Designing a minibinder against a halobacterial N-acetyltransferase

Our target is an N-acetyltransferase from Halobacteria, possibly just one domain of it.

Target sequence: MSEYAVREELPTPETFVALREAAGMAERSVEAVERGLPNTVYGVTAVHEPTGDVVGMGRIVGDDGSVYHLCDMAVHPDHQRRGLGSRMMDALMAYVEETAPPSAYVNLMADVDGFYERWGFEATAPASEGMYYRVE

Starting binder: SEAEKRHLLRRAERAAARFDDEENRAEFLEEVRELADSGLPPLATANAYIRIKRRHVRRERRLREAREAREGR

Backbone model:
């Protein structure tokens, strides 16, 4: 029995913020998280069973038909390198495979090399670039 | 709130388009209607909706696979 479970459950806003901070990801305001999480298309959390702690998350946002954006992939540093990122990706991509119609666009912003290609993702370069804007 | 209920029901109507089986689609919409009327907080509602949707997506897949297996024999 694995000491971790991957559950079909969104993190609380508090856990969401804490996991992003622990993982060194850009801050999100509590207001943004509280408004945004309920609109999630699909999402998972990784739970460390002995403690009950939520130690990982990942989710899909979009219109649940033509565009699926994977985001907020995080694993707490103390629980990394145990396959949790892969297990969460497996769950997210299983949802896409079961749900998305042909031609749906599935994307993410990779902050690591060599990981997401396992699920068929390709860089958009050189044909296009990812671009961002941070609301102040 | 009524705005949150309307939003959820619009999401469900769009999602229901993926279900070809009429009984599966009708049951999905009824379950979401009941969820919308349940009074749950937004996050709890979102978690419940995701679970309902996933169950009906899987049912649709099983129904399609069963039909194809019979037709392929």
């Amino acid at each position: 029995m694995s000491e971790y479970a991957v559950r079909e459950e969104l993190p609380t806003p508090e856990t969401f913020v804490a996991l992003r901070e622990a993982a060194g990801m850009a801050e999100r305001s509590v207001e943004a998280v509280e408004r945004g999480l309920p609109n999630t298309v699909y999402g998972v959390t990784a739970v460390h069973e002995p403690t009950g702690d939520v130690v990982g998350m990942g989710r899909i946002v979009g219109d649940d038909g033509s565009v699926y954006h994977l985001c907020d992939m995080a694993v707490h540093p103390d629980h990394q390198r145990r396959g949790l990122g892969s297990r969460m990706m497996d769950a997210l991509m299983a949802y896409v495979e079961e749900t998305a119609p042909p031609s749906a666009y599935v994307n993410l912003m990779a902050d690591v090399d060599g990981f997401y290609e396992r699920w068929g993702f390709e860089a958009t370069a050189p044909a296009s670039e990812g671009m961002y804007y941070r609301v102040e | 709130s009524e705005a949150e209920k309307r939003h959820l029901l619009r999401r469900a109507e769009r999602a229901a388009a993926r279900f070809d089986d009429e009984e599966n689609r009708a049951e999905f919409l009824e379950e979401v209607r009941e969820l919308a009327d349940s009074g749950l907080p937004p996050l709890a509602t979102a978690n419940a909706y995701i679970r309902i949707k996933r169950r009906h997506v899987r049912r649709e897949r099983r129904l399609r696979e069963a039909r194809e297996a019979r037709e392929g024999r």

Every structure and outcome here reflects how a computer model sees the interface, and none comes from a laboratory measurement.

We begin with two binder mutations, H7K and E65A. H7, on helix 1, hydrogen bonds to the target's N39, while E65, on helix 3, has no regular partner on the target. The variant is expected to be a stronger binder. K7 only grazes N39, A65 stays clear, and the binder's R11, R18 and K53 lose polar interactions, so the contacts do not explain the gain. Both mutations go into the template, our name for the best design so far, on which each new variant is built.

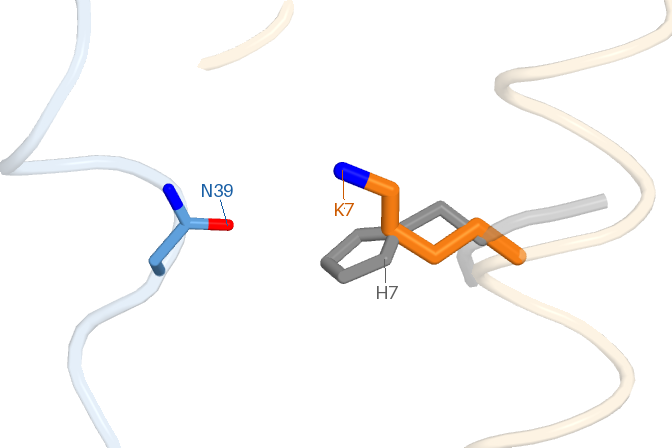
H7K beside target N39, with the old side chain in gray, the new one in orange and the target in blue. Here and below, any dashes link polar atoms that lie close in one sampled model; a bond that most other predictions lack is treated as absent in the text.

Now take I50V and R54K, on helix 3. I50 rests against the target's L10 and Y42. R54 forms salt bridges with target E8 and E98, hydrogen bonds to Y42, and lies against Y42 and Y95. Predicted affinity is far lower, and we keep neither mutation. The binder can no longer be placed reliably; shortening both side chains may remove too much packing around Y42.

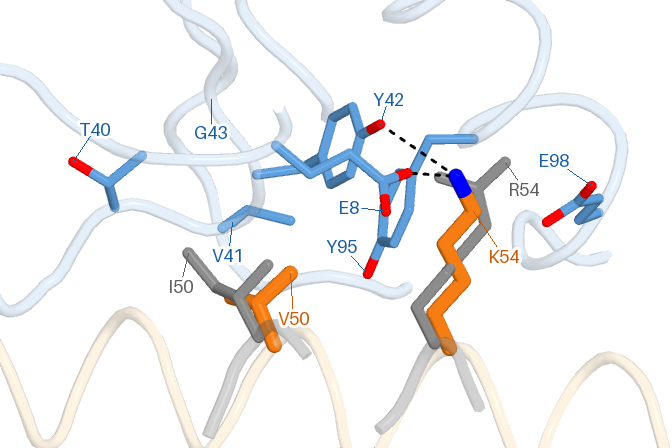
R54K and I50V, with target residues including E8, Y42, Y95 and E98.

What about I50M alone, replacing that same isoleucine against target L10 and Y42? It comes out ahead in the prediction and joins the template. Methionine keeps both partners, while the binder's R18 recovers its salt bridge to target D64, and binder K53 again engages target V41 and Y95. A longer, unbranched side chain probably lets the helix settle more comfortably.

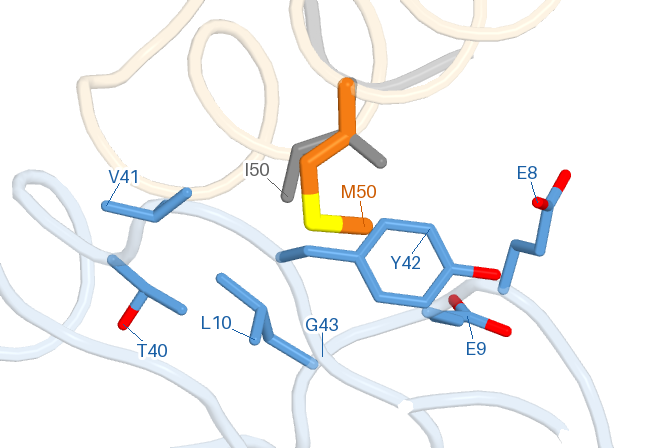
I50M among target residues E8 to L10 and T40 to G43.

Next come N47Y and R51H. N47 sits against the target's E9 and hydrogen bonds to the backbone of L10, and R51 bonds to the backbone of target E8. This pair is computed to be highly unfavorable and is dropped. No trustworthy binding arrangement emerges. Plausibly, rigid rings cannot reach these backbone groups as the original side chains do, though either mutation could be responsible.

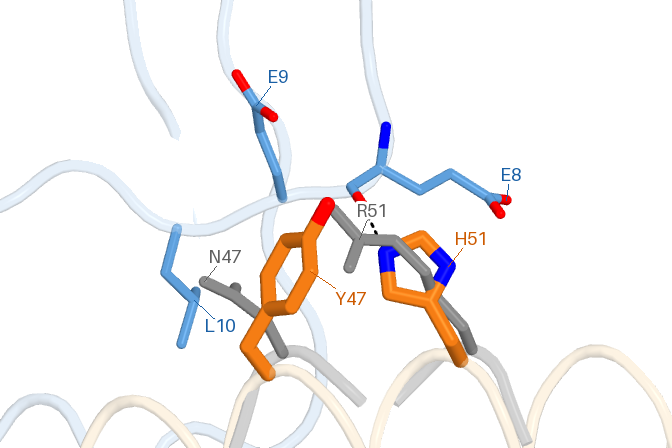
N47Y and R51H alongside target E8, E9 and L10.

N47Q lengthens the amide beside target E9 and the L10 backbone by one carbon. Predicted affinity is about the same, so the template keeps asparagine. Glutamine preserves both interactions, which suggests some tolerance for length. The binder's L43 and M50 gain packing, but its K53 loses the bond to the target's V41 backbone.

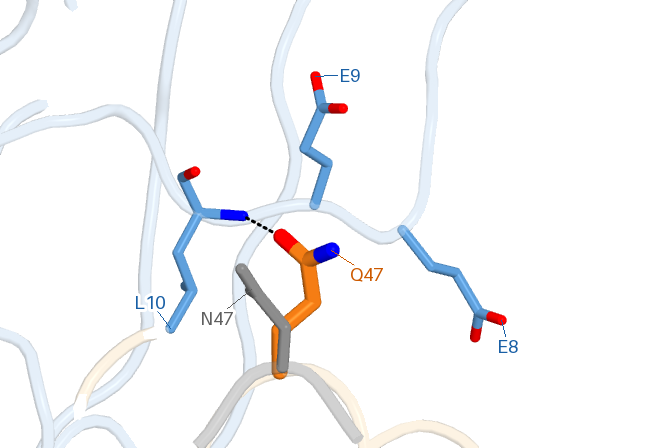
N47Q next to target E8, E9 and L10.

We turn to R18K with N47D. R18, on helix 1, makes the salt bridge to target D64, and N47 meets target E9 and L10. The variant is expected to be a much weaker binder, and we set it aside. K18 merely brushes target D64, G65 and P101. D47 holds the L10 bond but leaves E9, and binder K53 loses contacts too. Lysine may lack the reach, and aspartate may be repelled by the nearby target glutamates; we cannot separate these effects.

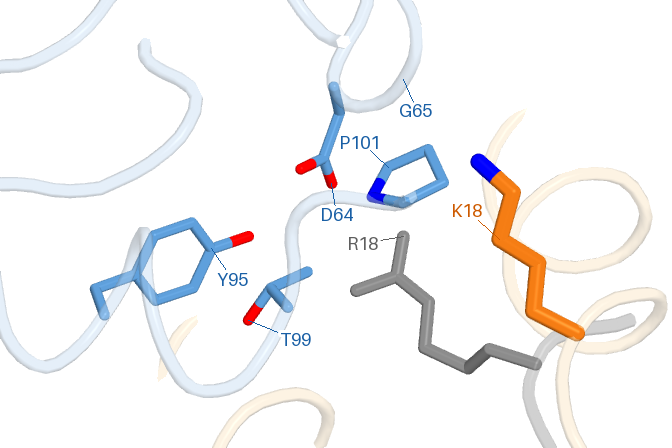
R18K, with target residues including D64, G65 and P101.

Consider N47S, again beside target E9 and L10, together with M50F, where methionine lies on target L10 and Y42. The prediction puts this variant level with the template, which stays as it is. Serine retains asparagine's contacts, the phenyl ring also reaches target E8, E9, V41 and G43, and binder L43 shifts from target L10 to P13, L37 and P38. Touching more of the target need not improve a design.

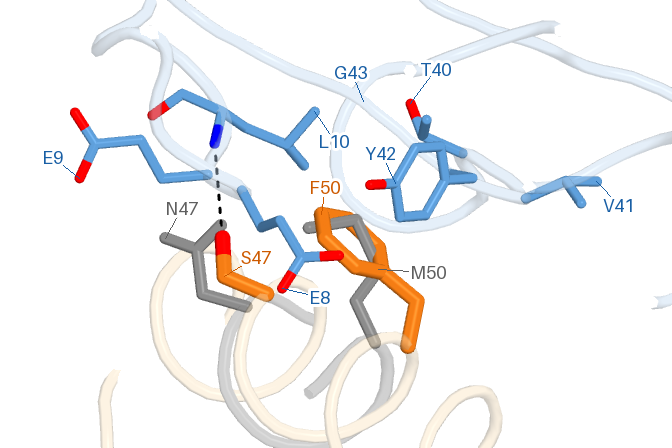
M50F and N47S facing target E8 to L10 and T40 to G43.

Farther along helix 3, V57D replaces a valine that leans on the target's E98. The mutation is computed to be roughly neutral and is not adopted. Aspartate has only glancing contact with target Y95 and T99, while the binder's M50 shifts its packing and K53 loses some contacts. Position 57 may be exposed enough for a charge to stay in water.

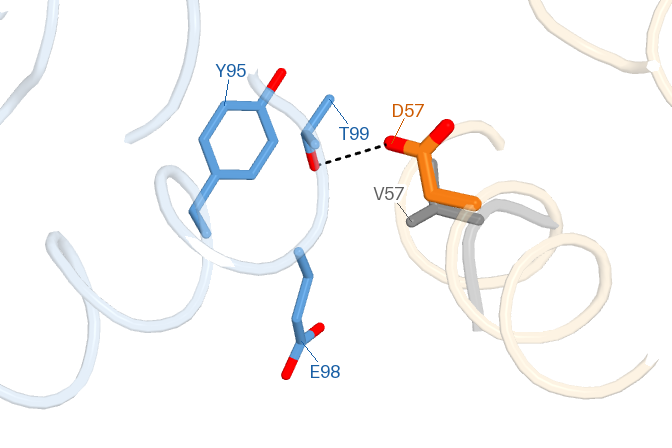
V57D near target Y95, E98 and T99.

Our next variant combines R11W and N47Y. R11, on helix 1, hydrogen bonds to the target backbone at T40, as N47 does at L10. It falls far behind in the prediction and is discarded. With no dependable placement of the binder, we have no new contacts to read. Both variants containing Y47 fare this way, which casts suspicion on the tyrosine without isolating it.

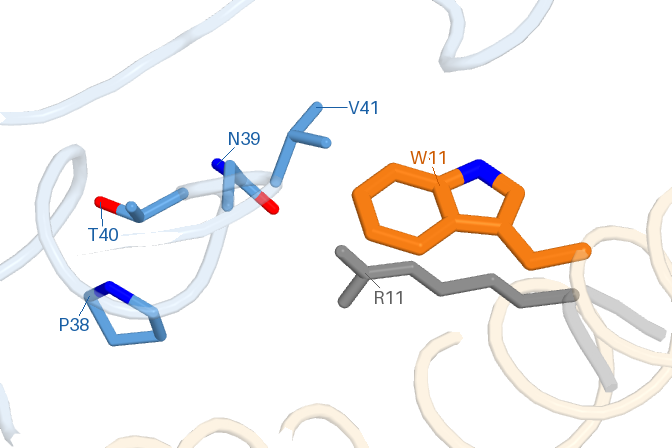
R11W beside target P38, N39, T40 and V41.

Now we pair N47E with K53V. N47 has its usual target partners, E9 and L10. K53, on helix 3, forms a salt bridge with target D64, hydrogen bonds to the V41 backbone and Y95, and rests on that tyrosine. Predicted affinity is lower, so the template stands. E47 bonds to and presses against L10 but leaves E9, V53 scarcely reaches Y95, and binder R54 slips off Y95. Adding an acid and removing a base could both cost something against this acidic surface, but their shares are unknown.

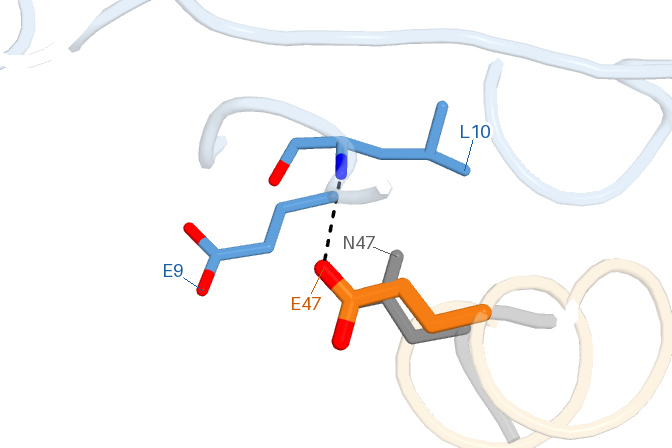
N47E with target E9 and L10.

R51N changes only the arginine that bonds to the target's E8 backbone. We get what is expected to be a weaker binder, and arginine stays. N51 hardly meets E8, so the likely explanation is reach: asparagine can donate a hydrogen bond, but seems too short here. It also gives up a positive charge near the target's glutamates.

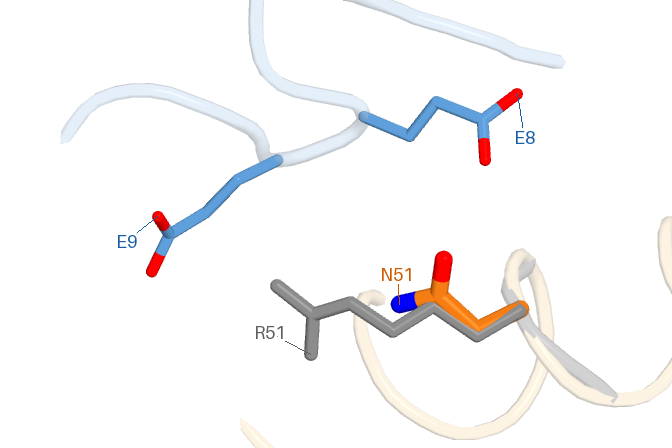
R51N facing target E8 and E9.

Back on helix 1, we have R11K and R14A. R11 bonds to the target's T40 backbone, and R14 makes no lasting contact with the target. Together they are computed to be favorable, and both enter the template. Neither new residue engages the target consistently, so the contacts offer no reason for the gain, although the T40 bond appears dispensable.

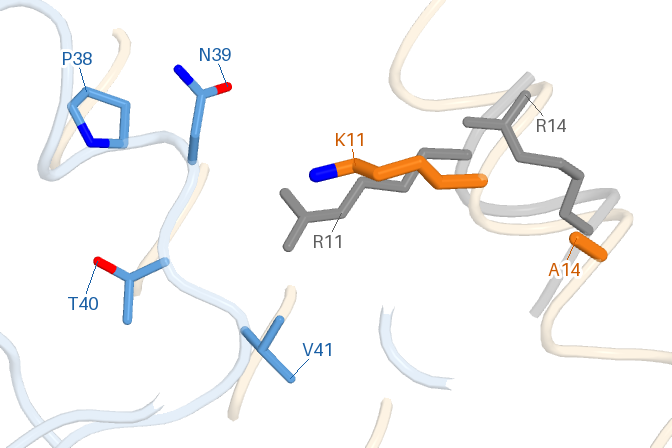
R11K and R14A, with target residues P38 to V41.

Then come N47W and M50V. N47 meets target E9 and L10, and M50 now nestles against target E9, L10, Y42 and G43. Predicted affinity is much lower, and neither is retained. The model finds no convincing way to seat the binder. That echoes the earlier variants with a large ring at 47 or valine at 50, perhaps through crowding at one site and underfilling at the other.

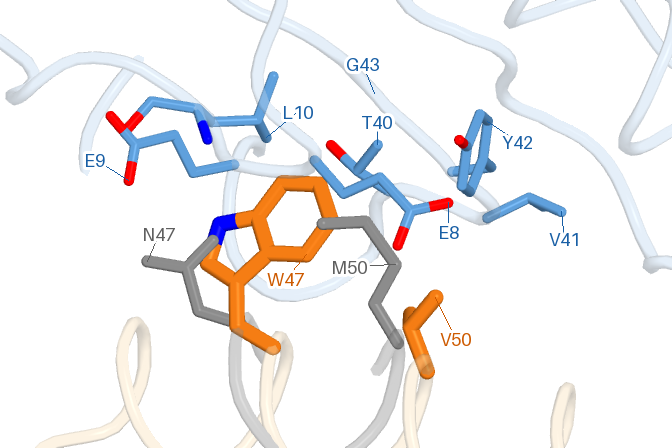
M50V and N47W, with target residues including E9, L10, Y42 and G43.

Suppose we combine A14R, at a position without a regular target partner, with N47S, beside target E9 and L10. This variant comes out behind in the prediction, leaving the template unchanged. R14 still finds no partner, and S47 keeps the L10 bond but loses its packing on E9. Since serine was tolerated alongside F50, the cost could lie with the restored arginine, or with serine next to M50.

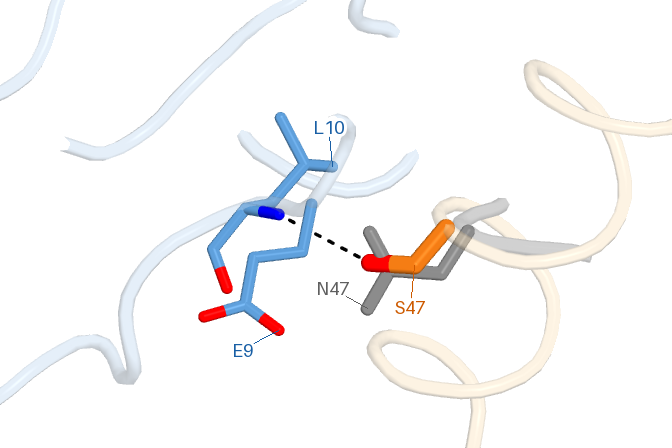
N47S beside target E9 and L10.

On helix 3, we now try A46K with K53R. A46 sits against the target's P38, while K53 engages target V41, D64 and Y95. The result is computed to be strongly unfavorable, and we keep neither. K46 bonds to the target's T40 backbone, and R53 stays on Y95 but trades V41 and D64 for E98 and T99. Binder K11 takes over the D64 salt bridge from R18, and binder R51 loses its bond to target E8. The larger side chains may push the binder out of its preferred position.

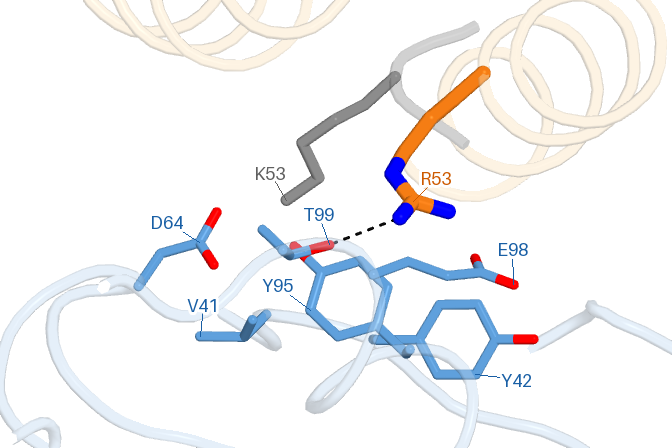
K53R among target residues including V41, D64, Y95, E98 and T99.

R18N and R58N replace arginines on helices 1 and 3 that form salt bridges with target D64 and E98, respectively. Predicted affinity is lower, and both arginines remain. N18 loses steady contact, N58 only skims E98, and the binder's K53 and R54 stop packing against target Y95. At least one of these long, charged side chains probably helps hold the binder in place.

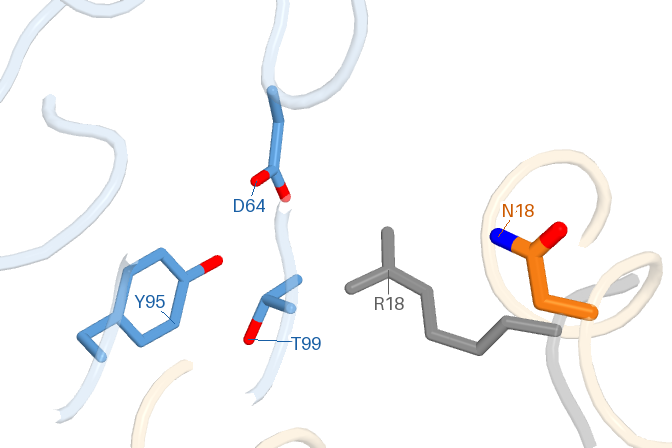
R18N, with target D64, Y95 and T99.

Now look at K53V with R54H. K53 engages target V41, D64 and Y95; R54 pairs with target E8 and E98 and contacts Y42 and Y95. The variant is expected to be a stronger binder and becomes the template. V53 barely reaches Y95, but H54 hydrogen bonds to both glutamates and lies against both tyrosines. The binder's R18 and V57 also pick up target T99, and binder R51 settles against E8. Histidine may suit this mixed polar and aromatic site. Recall that K53V fell behind when paired with N47E; neither variant tells us what valine does alone.

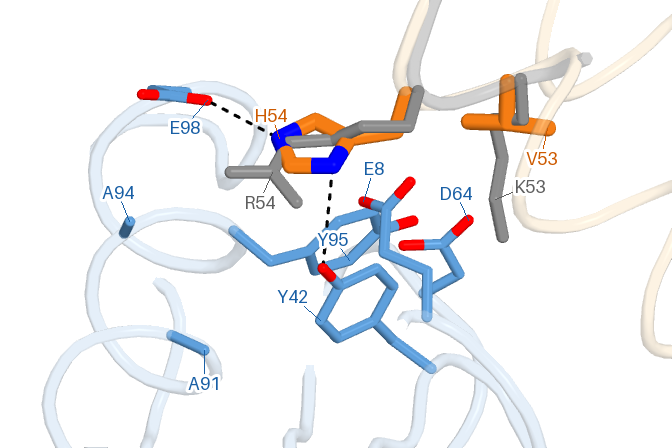
R54H and K53V, with target residues including E8, Y42, D64, Y95 and E98.

K7S shortens the helix 1 lysine that lightly brushes the target's N39. Predicted affinity is essentially unchanged, and the template keeps lysine. Serine makes no persistent contact, consistent with a position that contributes little directly.

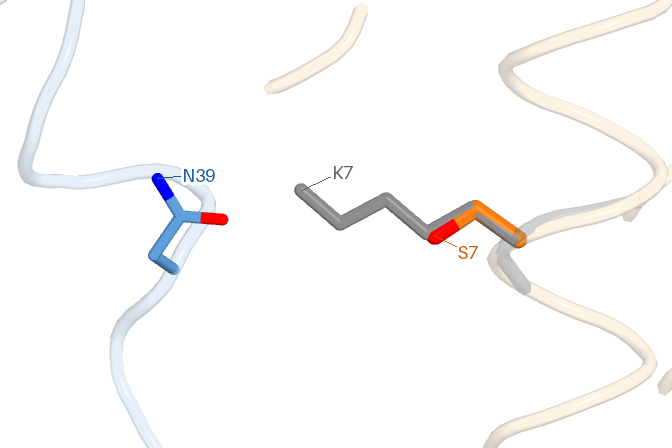
K7S near target N39.

Take M50F with E71R. M50 lies against target E8, E9, L10, Y42 and G43, while E71, near the end of helix 3, has no stable target contact. The prediction is about a tie, so neither mutation is taken up. F50 exchanges E9 for target V41, R71 remains unengaged, and binder R18 loses its bond to target T99. Phenylalanine again seems an acceptable way to fill this space.

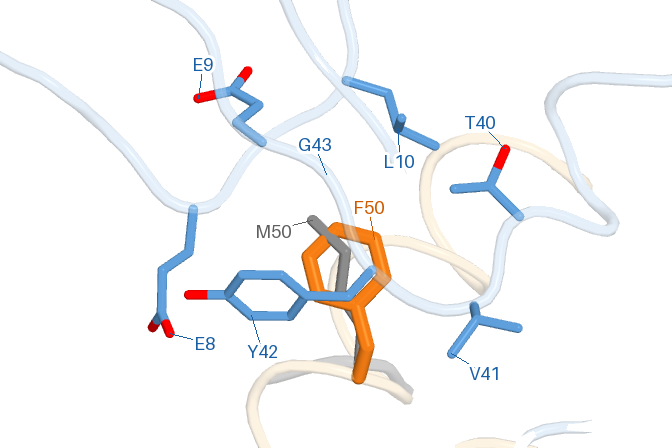
M50F among target residues E8 to L10 and T40 to G43.

That leaves our best design, which carries H7K, R11K, R14A, I50M, K53V, R54H and E65A. Its predicted affinity is far higher than that of the starting binder, and its interface is modelled with confidence.

Final binder: SEAEKRKLLRKAEAAAARFDDEENRAEFLEEVRELADSGLPPLATANAYMRIVHRHVRRERRLRAAREAREGR

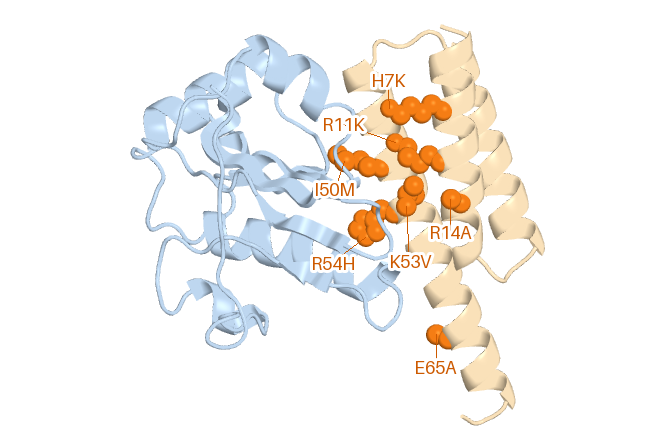
The whole final complex, with the target in pale blue, the binder in pale orange and side chains that differ from the start as orange spheres.

So what does this target want? The predictions favor an interface carried by the binder's helix 3. Against target L10 and Y42, position 50 prefers a long hydrophobic side chain: methionine is the one gain we can assign to a single mutation, and phenylalanine appears comparable. Position 47 suits an amide that bonds to the target's L10 backbone, and position 51 suits an arginine that reaches the E8 backbone. At 54, the favored residue is histidine, in company with V53, combining hydrogen bonds to the target's glutamates with packing against its tyrosines.

Around that center, the binder's P42, L43 and A46 supply nonpolar contact with target P38 and L10, and the predictions favor keeping binder R18 and R58 opposite target D64 and E98. They argue against shortening R51. They also disfavor large rings or acids at 47, valine at 50, and enlarging 46 and 53 together, although those warnings all come from paired mutations.